# Fitting a nanobody to a DUF982 protein

The nanobody covers a mostly helical face of its target, a DUF982 domain-containing protein. Tryptophan, isoleucine, leucine and alanine side chains form a nonpolar patch there, bordered by acidic residues.

Target sequence: MNTPWTKPVVISIGDPPVETAIETTQGAAWAMIEDWPVEDGTALDRALTVCAAVDAGKSKPEDARKAFVEAAKEAHILVRA

Starting nanobody: QVQLQESGGGLVQAGGSLRLSCTTSGRTFSLYIMSWFRQAPGEEREFVGAISRSGKIAYYADSVKGRFTISRDNAKNTFYLQMNSLKTEDTAVYYCAAIDSESRSGSLLDPDYWGQGTQVTVSS

A model of the two together, with the target as the first chain:
């Protein structure tokens, strides 16, 4: 079960782009695997790694949030964090 | 509706490698996020990894990252799991699973369709 982050991250994704609020580690993983506008990136790879660590109980959900923000910046889709 | 069939399971020594395949019958393989799960005796089912519809982005469970590689060939309607550096704790029934990209679940852990599973046994 996903634990909601204390503050959502809003990204612009899709075709046409739509502002979407991401609130959980699993929501972030979904967005990165299904909707991401780029196919690779260092921040993307790190965010996926941290999301997996959170799912395994080895990291805090807020760590995934921080990593996800950096991935969204890298992909130039961050609206509001 | 899609049907999934795993193959390639078997007995392998620790440190070895094995490649699983998942073929689909039915329609529109390219519309699904594909994933692997596994279940060891007496354990709950465990997420192994998932791959995007295009095959370009893969997401792995922490326990297999760096040792397992997921890939797909949409022209052949086939989805793969390459398992390297196998450990005895990798022993499990491995399931191919599919997530309809139009699903509103938003979770890689809740697939819509499941295969019947293939046994992988890693001996020491």
């Amino acid at each position: 079960m996903n634990t909601p982050w204390t503050k959502p991250v809003v990204i612009s994704i899709g075709d046409p782009p739509v502002e979407t609020a991401i609130e959980t580690t699993q929501g972030a993983a979904w967005a990165m695997i299904e909707d991401w506008p780029v196919e690779d990136g260092t921040a993307l790879d790190r965010a996926l790694t941290v999301c997996a660590a959170v799912d395994a109980g080895k990291s805090k959900p807020e760590d995934a949030r921080k990593a996800f923000v950096e991935a969204a910046k890298e992909a130039h889709i961050l609206v509001r964090a | 509706q899609v049907q999934l069939q795993e193959s390639g399971g078997g007995l392998v020594q620790a440190g070895g490698s094995l490649r699983l395949s998942c073929t689909t019958s039915g329609r529109t393989f390219s519309l699904y996020i594909m994933s692997w799960f596994r279940q060891a005796p007496g354990e709950e089912r465990e997420f192994v990894g998932a791959i995007s519809r295009s095959g370009k982005i893969a997401y792995y469970a922490d326990s297999v990252k760096g040792r397992f590689t997921i890939s797909r060939d949409n022209a052949k309607n086939t989805f793969y799991l390459q398992m390297n550096s196998l450990k005895t704790e990798d022993t499990a029934v491995y399931y191919c699973a599919a997530i309809d990209s139009e699903s509103r679940s938003g979770s890689l852990l809740d697939p819509d369709y499941w295969g019947q599973g293939t046994q992988v046994t890693v001996s020491s």

Numbering is sequential along each chain rather than by an antibody scheme, and residues belong to the binder unless marked as the target's. None of these binders has been made or tested, so structures and outcomes alike are predictions. Each candidate modifies the reference, the best design so far, and is compared with it.

## Ser30→Asp/Ser101→Lys/Gly106→Phe

Problem: What do two new charges and an aromatic ring do in CDR1 and CDR3?

Solution: The candidate ranks lower. Ser30 has no stable contact, while Ser101 and Gly106 graze target Trp30. A bulky replacement for glycine may strain the loop, but no reliable pose emerges and no single change can be blamed.

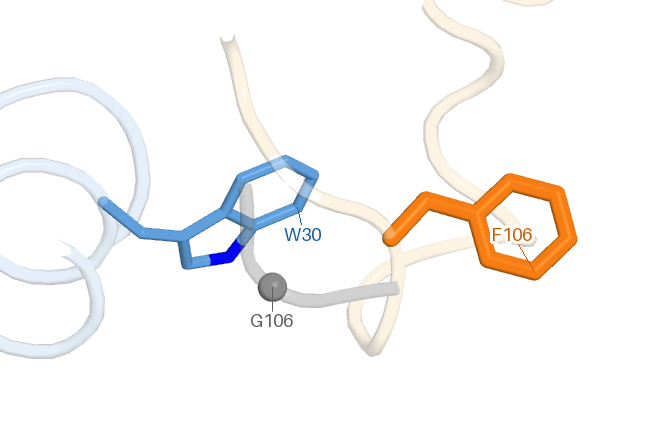
Gly106→Phe near target Trp30, overlaid on the reference pose, with the old residue gray, the new orange and the target blue. Here and below, any dashes link polar atoms that lie close in one sampled model; only those that persist from model to model count as bonds in the text.

## Tyr59→Arg

Problem: How does arginine fare in place of this CDR2 tyrosine?

Solution: It is predicted to bind far worse. Tyr59 rests against target Ala29, Leu48, Cys51 and Ala52, and hydrogen-bonds to the target's Asp55 and Ala52 backbone. The variant cannot be placed confidently; a charge probably suits this largely nonpolar patch poorly.

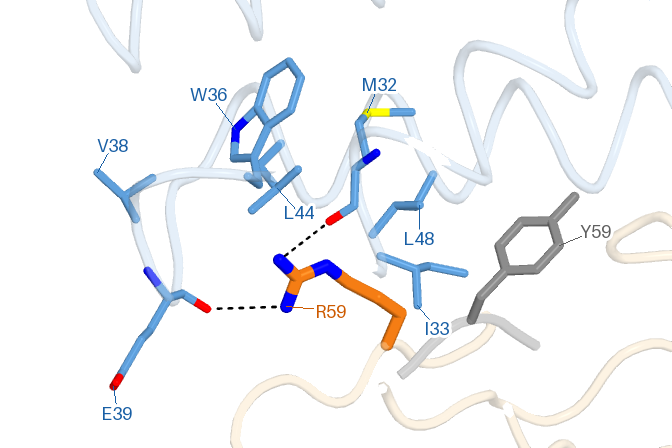
Tyr59→Arg among target residues including Ile33, Leu44 and Leu48.

## Ile33→Phe/Leu109→Tyr

Problem: What happens when aromatic rings replace aliphatic side chains in CDR1 and CDR3?

Solution: The pair underperforms in silico. Binder Ile33 lies against target Trp30 and Glu34, and Leu109 only brushes target Gln26. Phenylalanine might crowd the former site, though the new pose is uncertain.

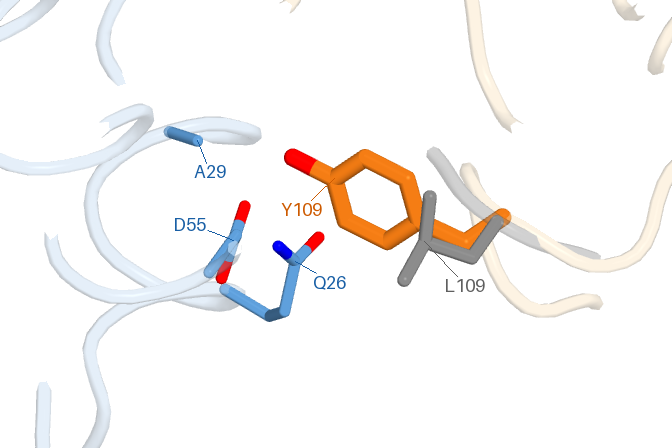
Leu109→Tyr overlaid on the reference pose, near target Gln26, Ala29 and Asp55.

## Leu109→Tyr

Problem: What does the CDR3 tyrosine do alone?

Solution: It ranks about level and is not kept. Tyr109 meets target Met1, Cys51, Ala52 and Asp55, bonding to the Ala52 backbone, while Tyr59 loses its hold on target Cys51 and Ala52. One tyrosine apparently substitutes for the other. This also points to Phe33 as the previous candidate's liability.

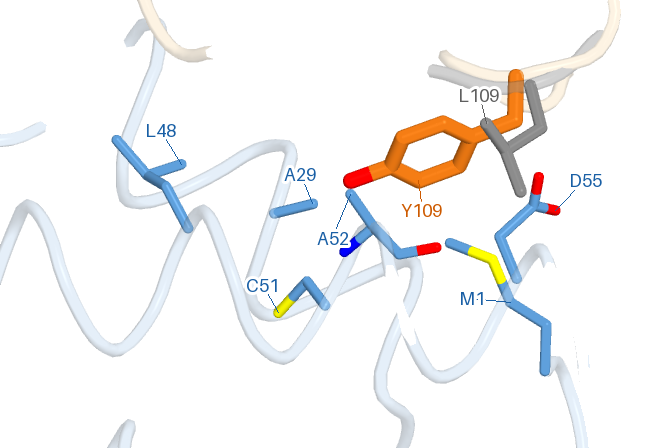
Leu109→Tyr in the new pose, with target Cys51, Ala52 and Asp55.

## Tyr59→Leu

Problem: How does leucine compare with tyrosine at position 59?

Solution: The predicted effect is roughly neutral, so the reference stands. Of tyrosine's partners, leucine keeps only target Leu48. New contacts may compensate, including Phe47 against target Ala52 and a salt bridge from Arg104 to target Asp35.

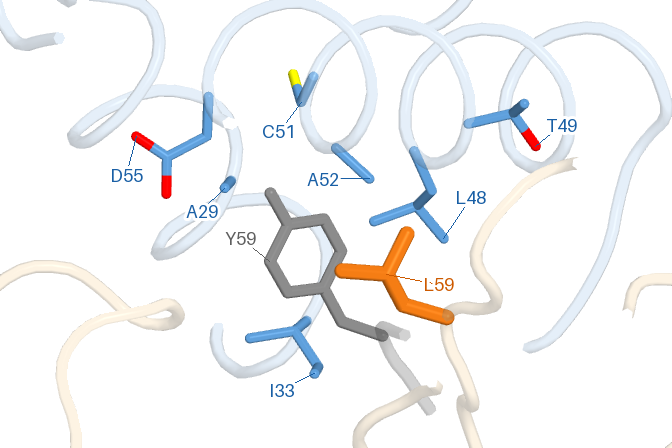
Tyr59→Leu beside target Ala29, Leu48 and Ala52.

## Ser52→Ile/Tyr59→Leu/Ser105→Gly

Problem: What if that leucine comes with serine replacements in CDR2 and CDR3?

Solution: The candidate comes out far behind in the prediction, without a dependable pose. Ser52 originally sits against target Ile33, and Ser105 skims target Trp30. Since Leu59 alone is tolerated, crowding by isoleucine or loosening by glycine is plausible.

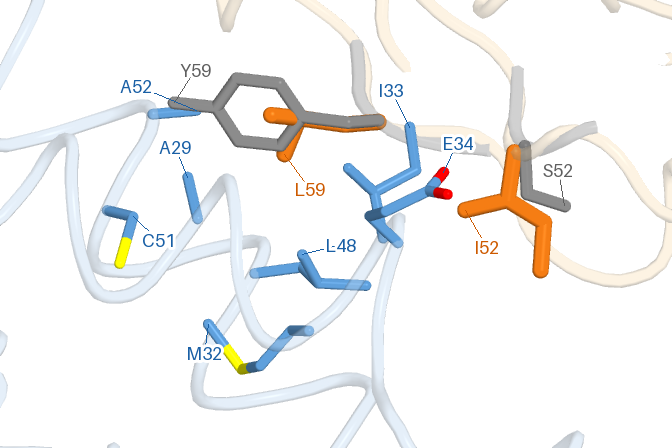
Tyr59→Leu and Ser52→Ile overlaid on the reference pose, near target Ile33, Glu34 and Leu48.

## Lys56→Val

Problem: What follows from putting valine at this CDR2 position?

Solution: The predicted effect is negative. Lys56 lies along target Glu39, and the variant's placement is unresolved. Short, neutral valine presumably lacks the reach and charge that suit an acidic neighbor.

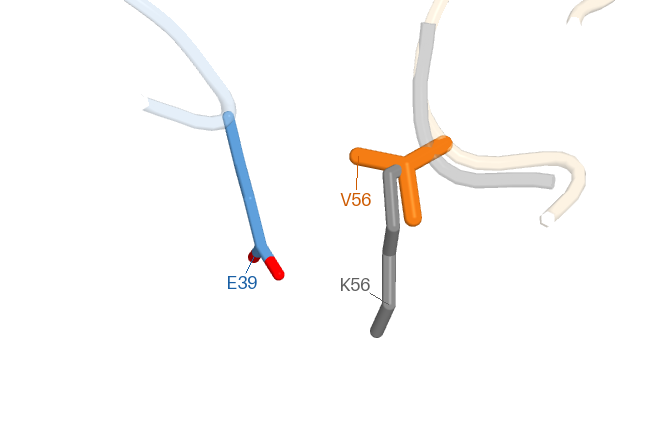
Lys56→Val beside target Glu39.

## Arg53→Lys

Problem: Does it matter which basic residue occupies position 53 in CDR2?

Solution: Lysine ranks far higher and enters the reference. It keeps arginine's salt bridge to target Glu34, adding packing and a backbone hydrogen bond there. Elsewhere, Phe47, Tyr60 and Lys65 engage target Ala52, Thr49 and Asp45 respectively, while Tyr59 releases target Cys51 and Ala52. The gain may reflect this wider rearrangement.

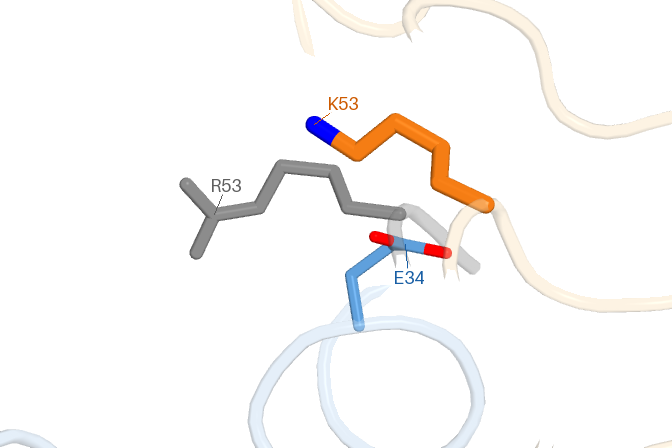
Arg53→Lys beside target Glu34.

## Ile51→Leu/Ile99→Trp/Leu109→Tyr

Problem: How do larger CDR3 aromatics fare alongside a conservative CDR2 change?

Solution: The candidate outperforms the reference in silico and replaces it. Position 51 loses a faint contact with target Ile33, and Trp99, like isoleucine, meets target Trp30. Tyr109 trades leucine's packing against target Ala52, Asp55 and Ala56 for contact with target Gln26 and a hydrogen bond to Asp55.

The binder shifts, bringing Ile57 to target Leu44 and Tyr59 to target Ala29 and Cys51, while Lys53 loses its salt bridge. The aromatics may favor this seating, but their contributions are not isolated.

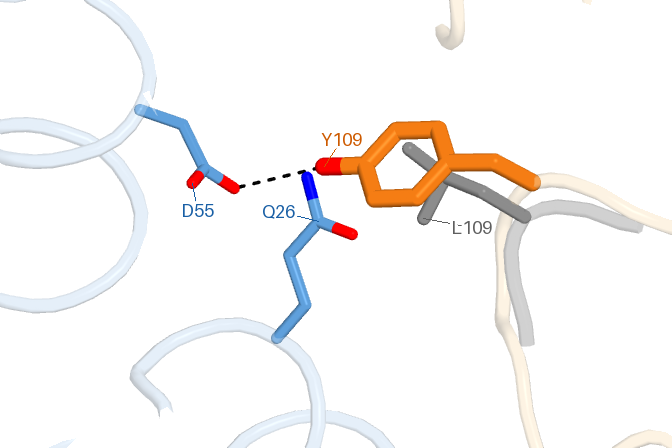
Leu109→Tyr in the new pose, with target Gln26 and Asp55.

## Trp99→Ile/Ser107→Asn/Tyr109→Phe

Problem: What comes of isoleucine, asparagine and phenylalanine together in CDR3?

Solution: Predicted binding is far worse. Ile99 still meets target Trp30, and position 107 goes from grazing that residue to bonding with target Gln26 and Asp55. Phe109, lacking a hydroxyl, loses its hydrogen bond and settles against target Cys51, Ala52 and Asp55. The pose moves and the recent Ile57 and Tyr59 contacts disappear, which may outweigh the new bonds.

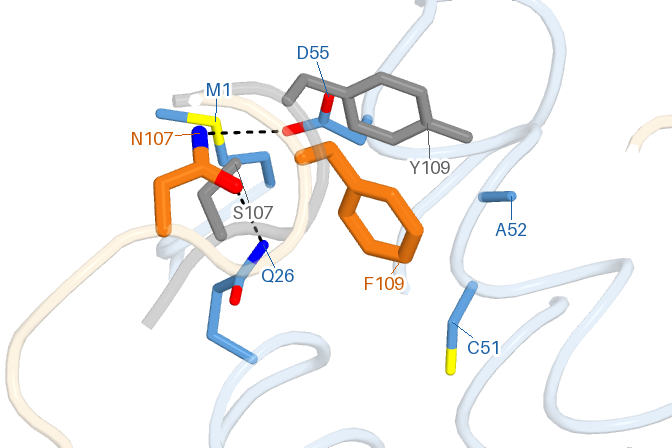
Tyr109→Phe and Ser107→Asn in the new pose, near target Gln26, Ala52 and Asp55.

## Tyr59→Arg/Tyr109→Asn

Problem: What if both tyrosines become more polar residues?

Solution: The candidate ranks far lower, and its pose is unreliable. The changes remove the rings covering target Gln26 and the patch around target Leu48. Arg59 fares badly alone in the starting design, so it may explain much of this drop.

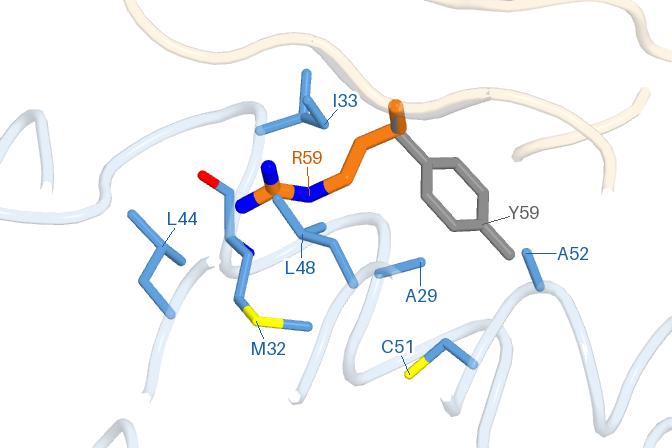
Tyr59→Arg overlaid on the reference pose, near target Ala29, Ile33 and Leu48.

## Leu51→Ile/Trp99→Ile/Tyr109→Phe

Problem: How do the original isoleucines combine with phenylalanine at 109?

Solution: The predicted effect is strongly negative. Ile51 brushes target Ile33, and Ile99 stays on target Trp30. Phe109 loses the hydrogen bond and takes over target Ala29 and Cys51 from Tyr59 as the binder shifts. This again suggests that Trp99, Tyr109 or both support the reference pose.

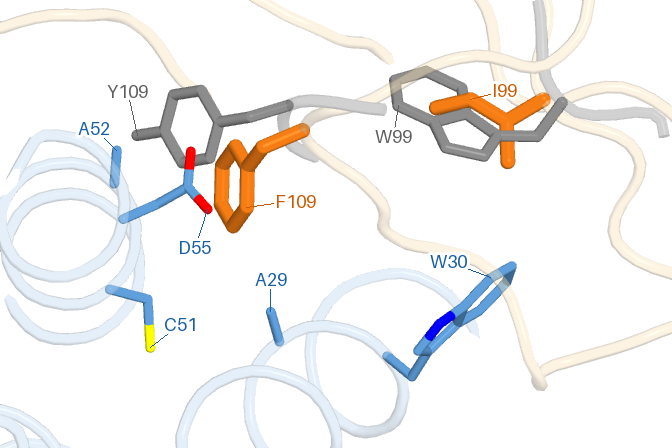
Tyr109→Phe and Trp99→Ile in the new pose, with target Trp30, Cys51 and Asp55.

## Tyr59→Phe/Leu108→Gln/Tyr109→Leu

Problem: What happens when these tyrosines turn nonpolar and a CDR3 leucine turns polar?

Solution: The candidate underperforms heavily in silico. Phe59 keeps the ring's packing but cannot bond to the target Ala52 backbone. Gln108 gives up leucine's contacts with target Ala29 and Trp30, and Leu109 retains target Gln26 without the bond to target Asp55. Any of these losses could matter.

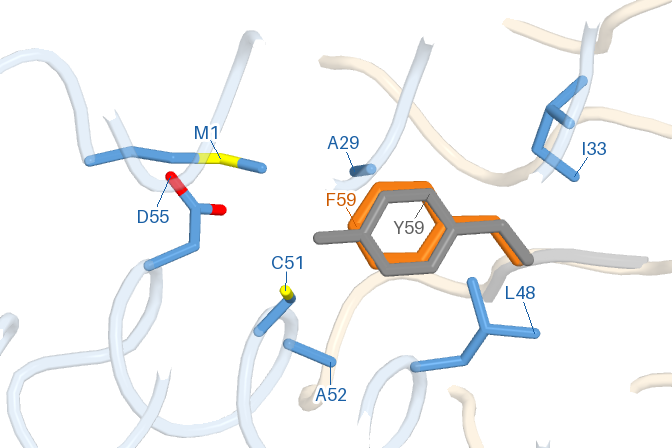
Tyr59→Phe among target Ala29, Leu48, Cys51 and Ala52.

## Tyr59→Phe

Problem: What does removing just this hydroxyl do?

Solution: The design falls far behind in the prediction. Phe59 loses the backbone bond and touches only target Ile33 and Leu48, while Ile57 and Asp62 lose packing in a shifted pose. The hydroxyl appears to anchor this reference, although the starting design tolerates leucine here.

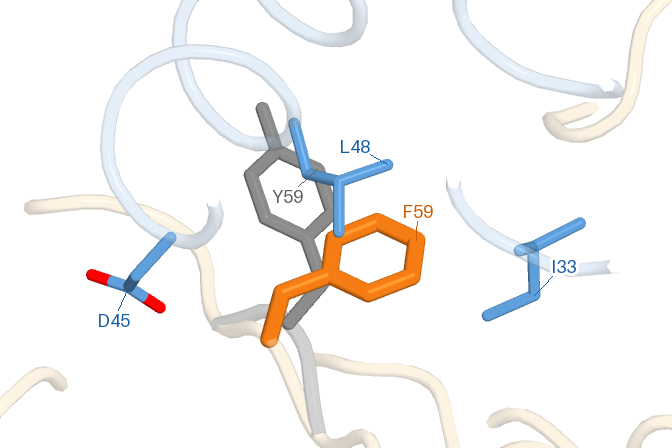
Tyr59→Phe in the new pose, near target Ile33, Asp45 and Leu48.

## Ala58→Phe

Problem: How does a large ring fare at the neighboring CDR2 position?

Solution: It ranks far lower. Ala58 makes only glancing contact with target Ile33 and Leu48. There may be no room for phenylalanine, but without a trustworthy pose the cause stays open.

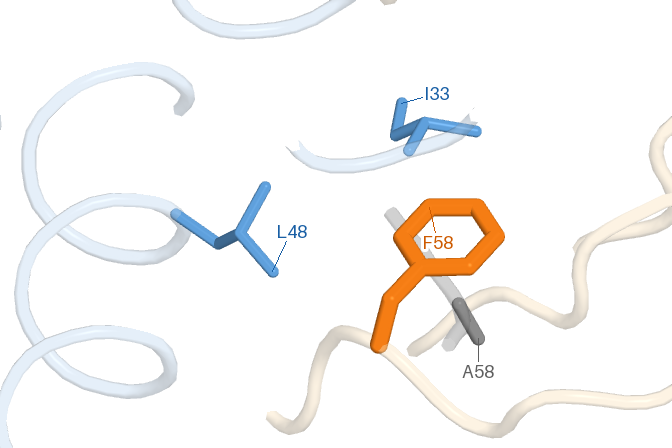
Ala58→Phe near target Ile33 and Leu48.

## Lys53→Arg/Ser107→Arg

Problem: What is the effect of arginines in CDR2 and CDR3?

Solution: The candidate is predicted to bind better and becomes the reference. Lys53 has no lasting contact by now, whereas Arg53 bonds to the target Glu34 backbone and forms a salt bridge with target Asp35. Arg107 loses serine's slight touch on target Trp30 and finds no steady partner.

Tyr59 adds a bond to the target Cys51 backbone, while Leu108 leaves target Trp30. Arginine's reach at 53 may suit this pose, although lysine does better earlier and Arg107 could contribute.

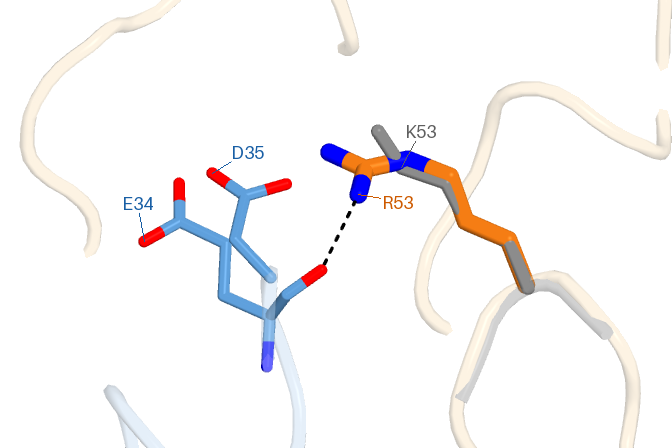
Lys53→Arg beside target Glu34 and Asp35.

## The best design

This last reference ranks far higher than the start and has a confidently predicted interface. It carries Ile51→Leu/Ile99→Trp/Ser107→Arg/Leu109→Tyr, with position 53 back at arginine.

Final sequence: QVQLQESGGGLVQAGGSLRLSCTTSGRTFSLYIMSWFRQAPGEEREFVGALSRSGKIAYYADSVKGRFTISRDNAKNTFYLQMNSLKTEDTAVYYCAAWDSESRSGRLYDPDYWGQGTQVTVSS

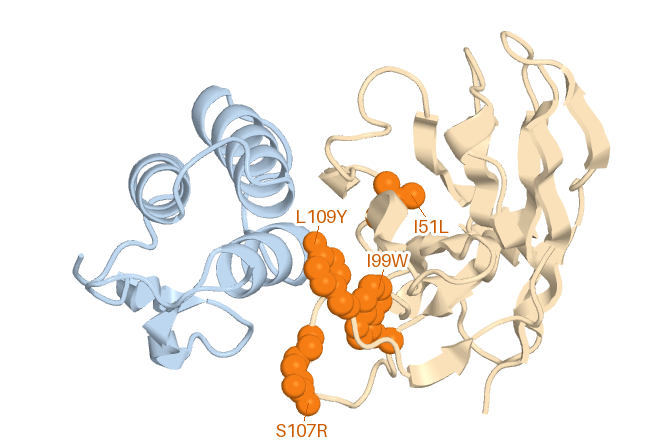
The whole complex, with the target pale blue, the binder pale orange and side chains that differ from the start as orange spheres.

## What this target wants

The predictions favor aromatics over the target's helices. Tyr59 covers target Ala29, Leu48, Cys51 and Ala52 while bonding to the backbone, Tyr109 bonds to target Asp55, and Trp99 joins binder Ile33 against target Trp30. Ile57 adds nonpolar contact with target Ile33 and Leu44. The support for Trp99 and Tyr109 comes only from combined changes.

Around the edge, they favor complementary charges: Lys56 beside target Glu39, Asp62 against target Lys58, and a basic residue at 53 facing target Glu34 or Asp35. The choice between lysine and arginine there seems to depend on the pose.

They disfavor arginine at 59, losing that position's hydroxyl in the later pose, valine at 56, and phenylalanine at 58 and probably 33. Because one change can reseat the whole binder, each preference is best checked again whenever the pose moves.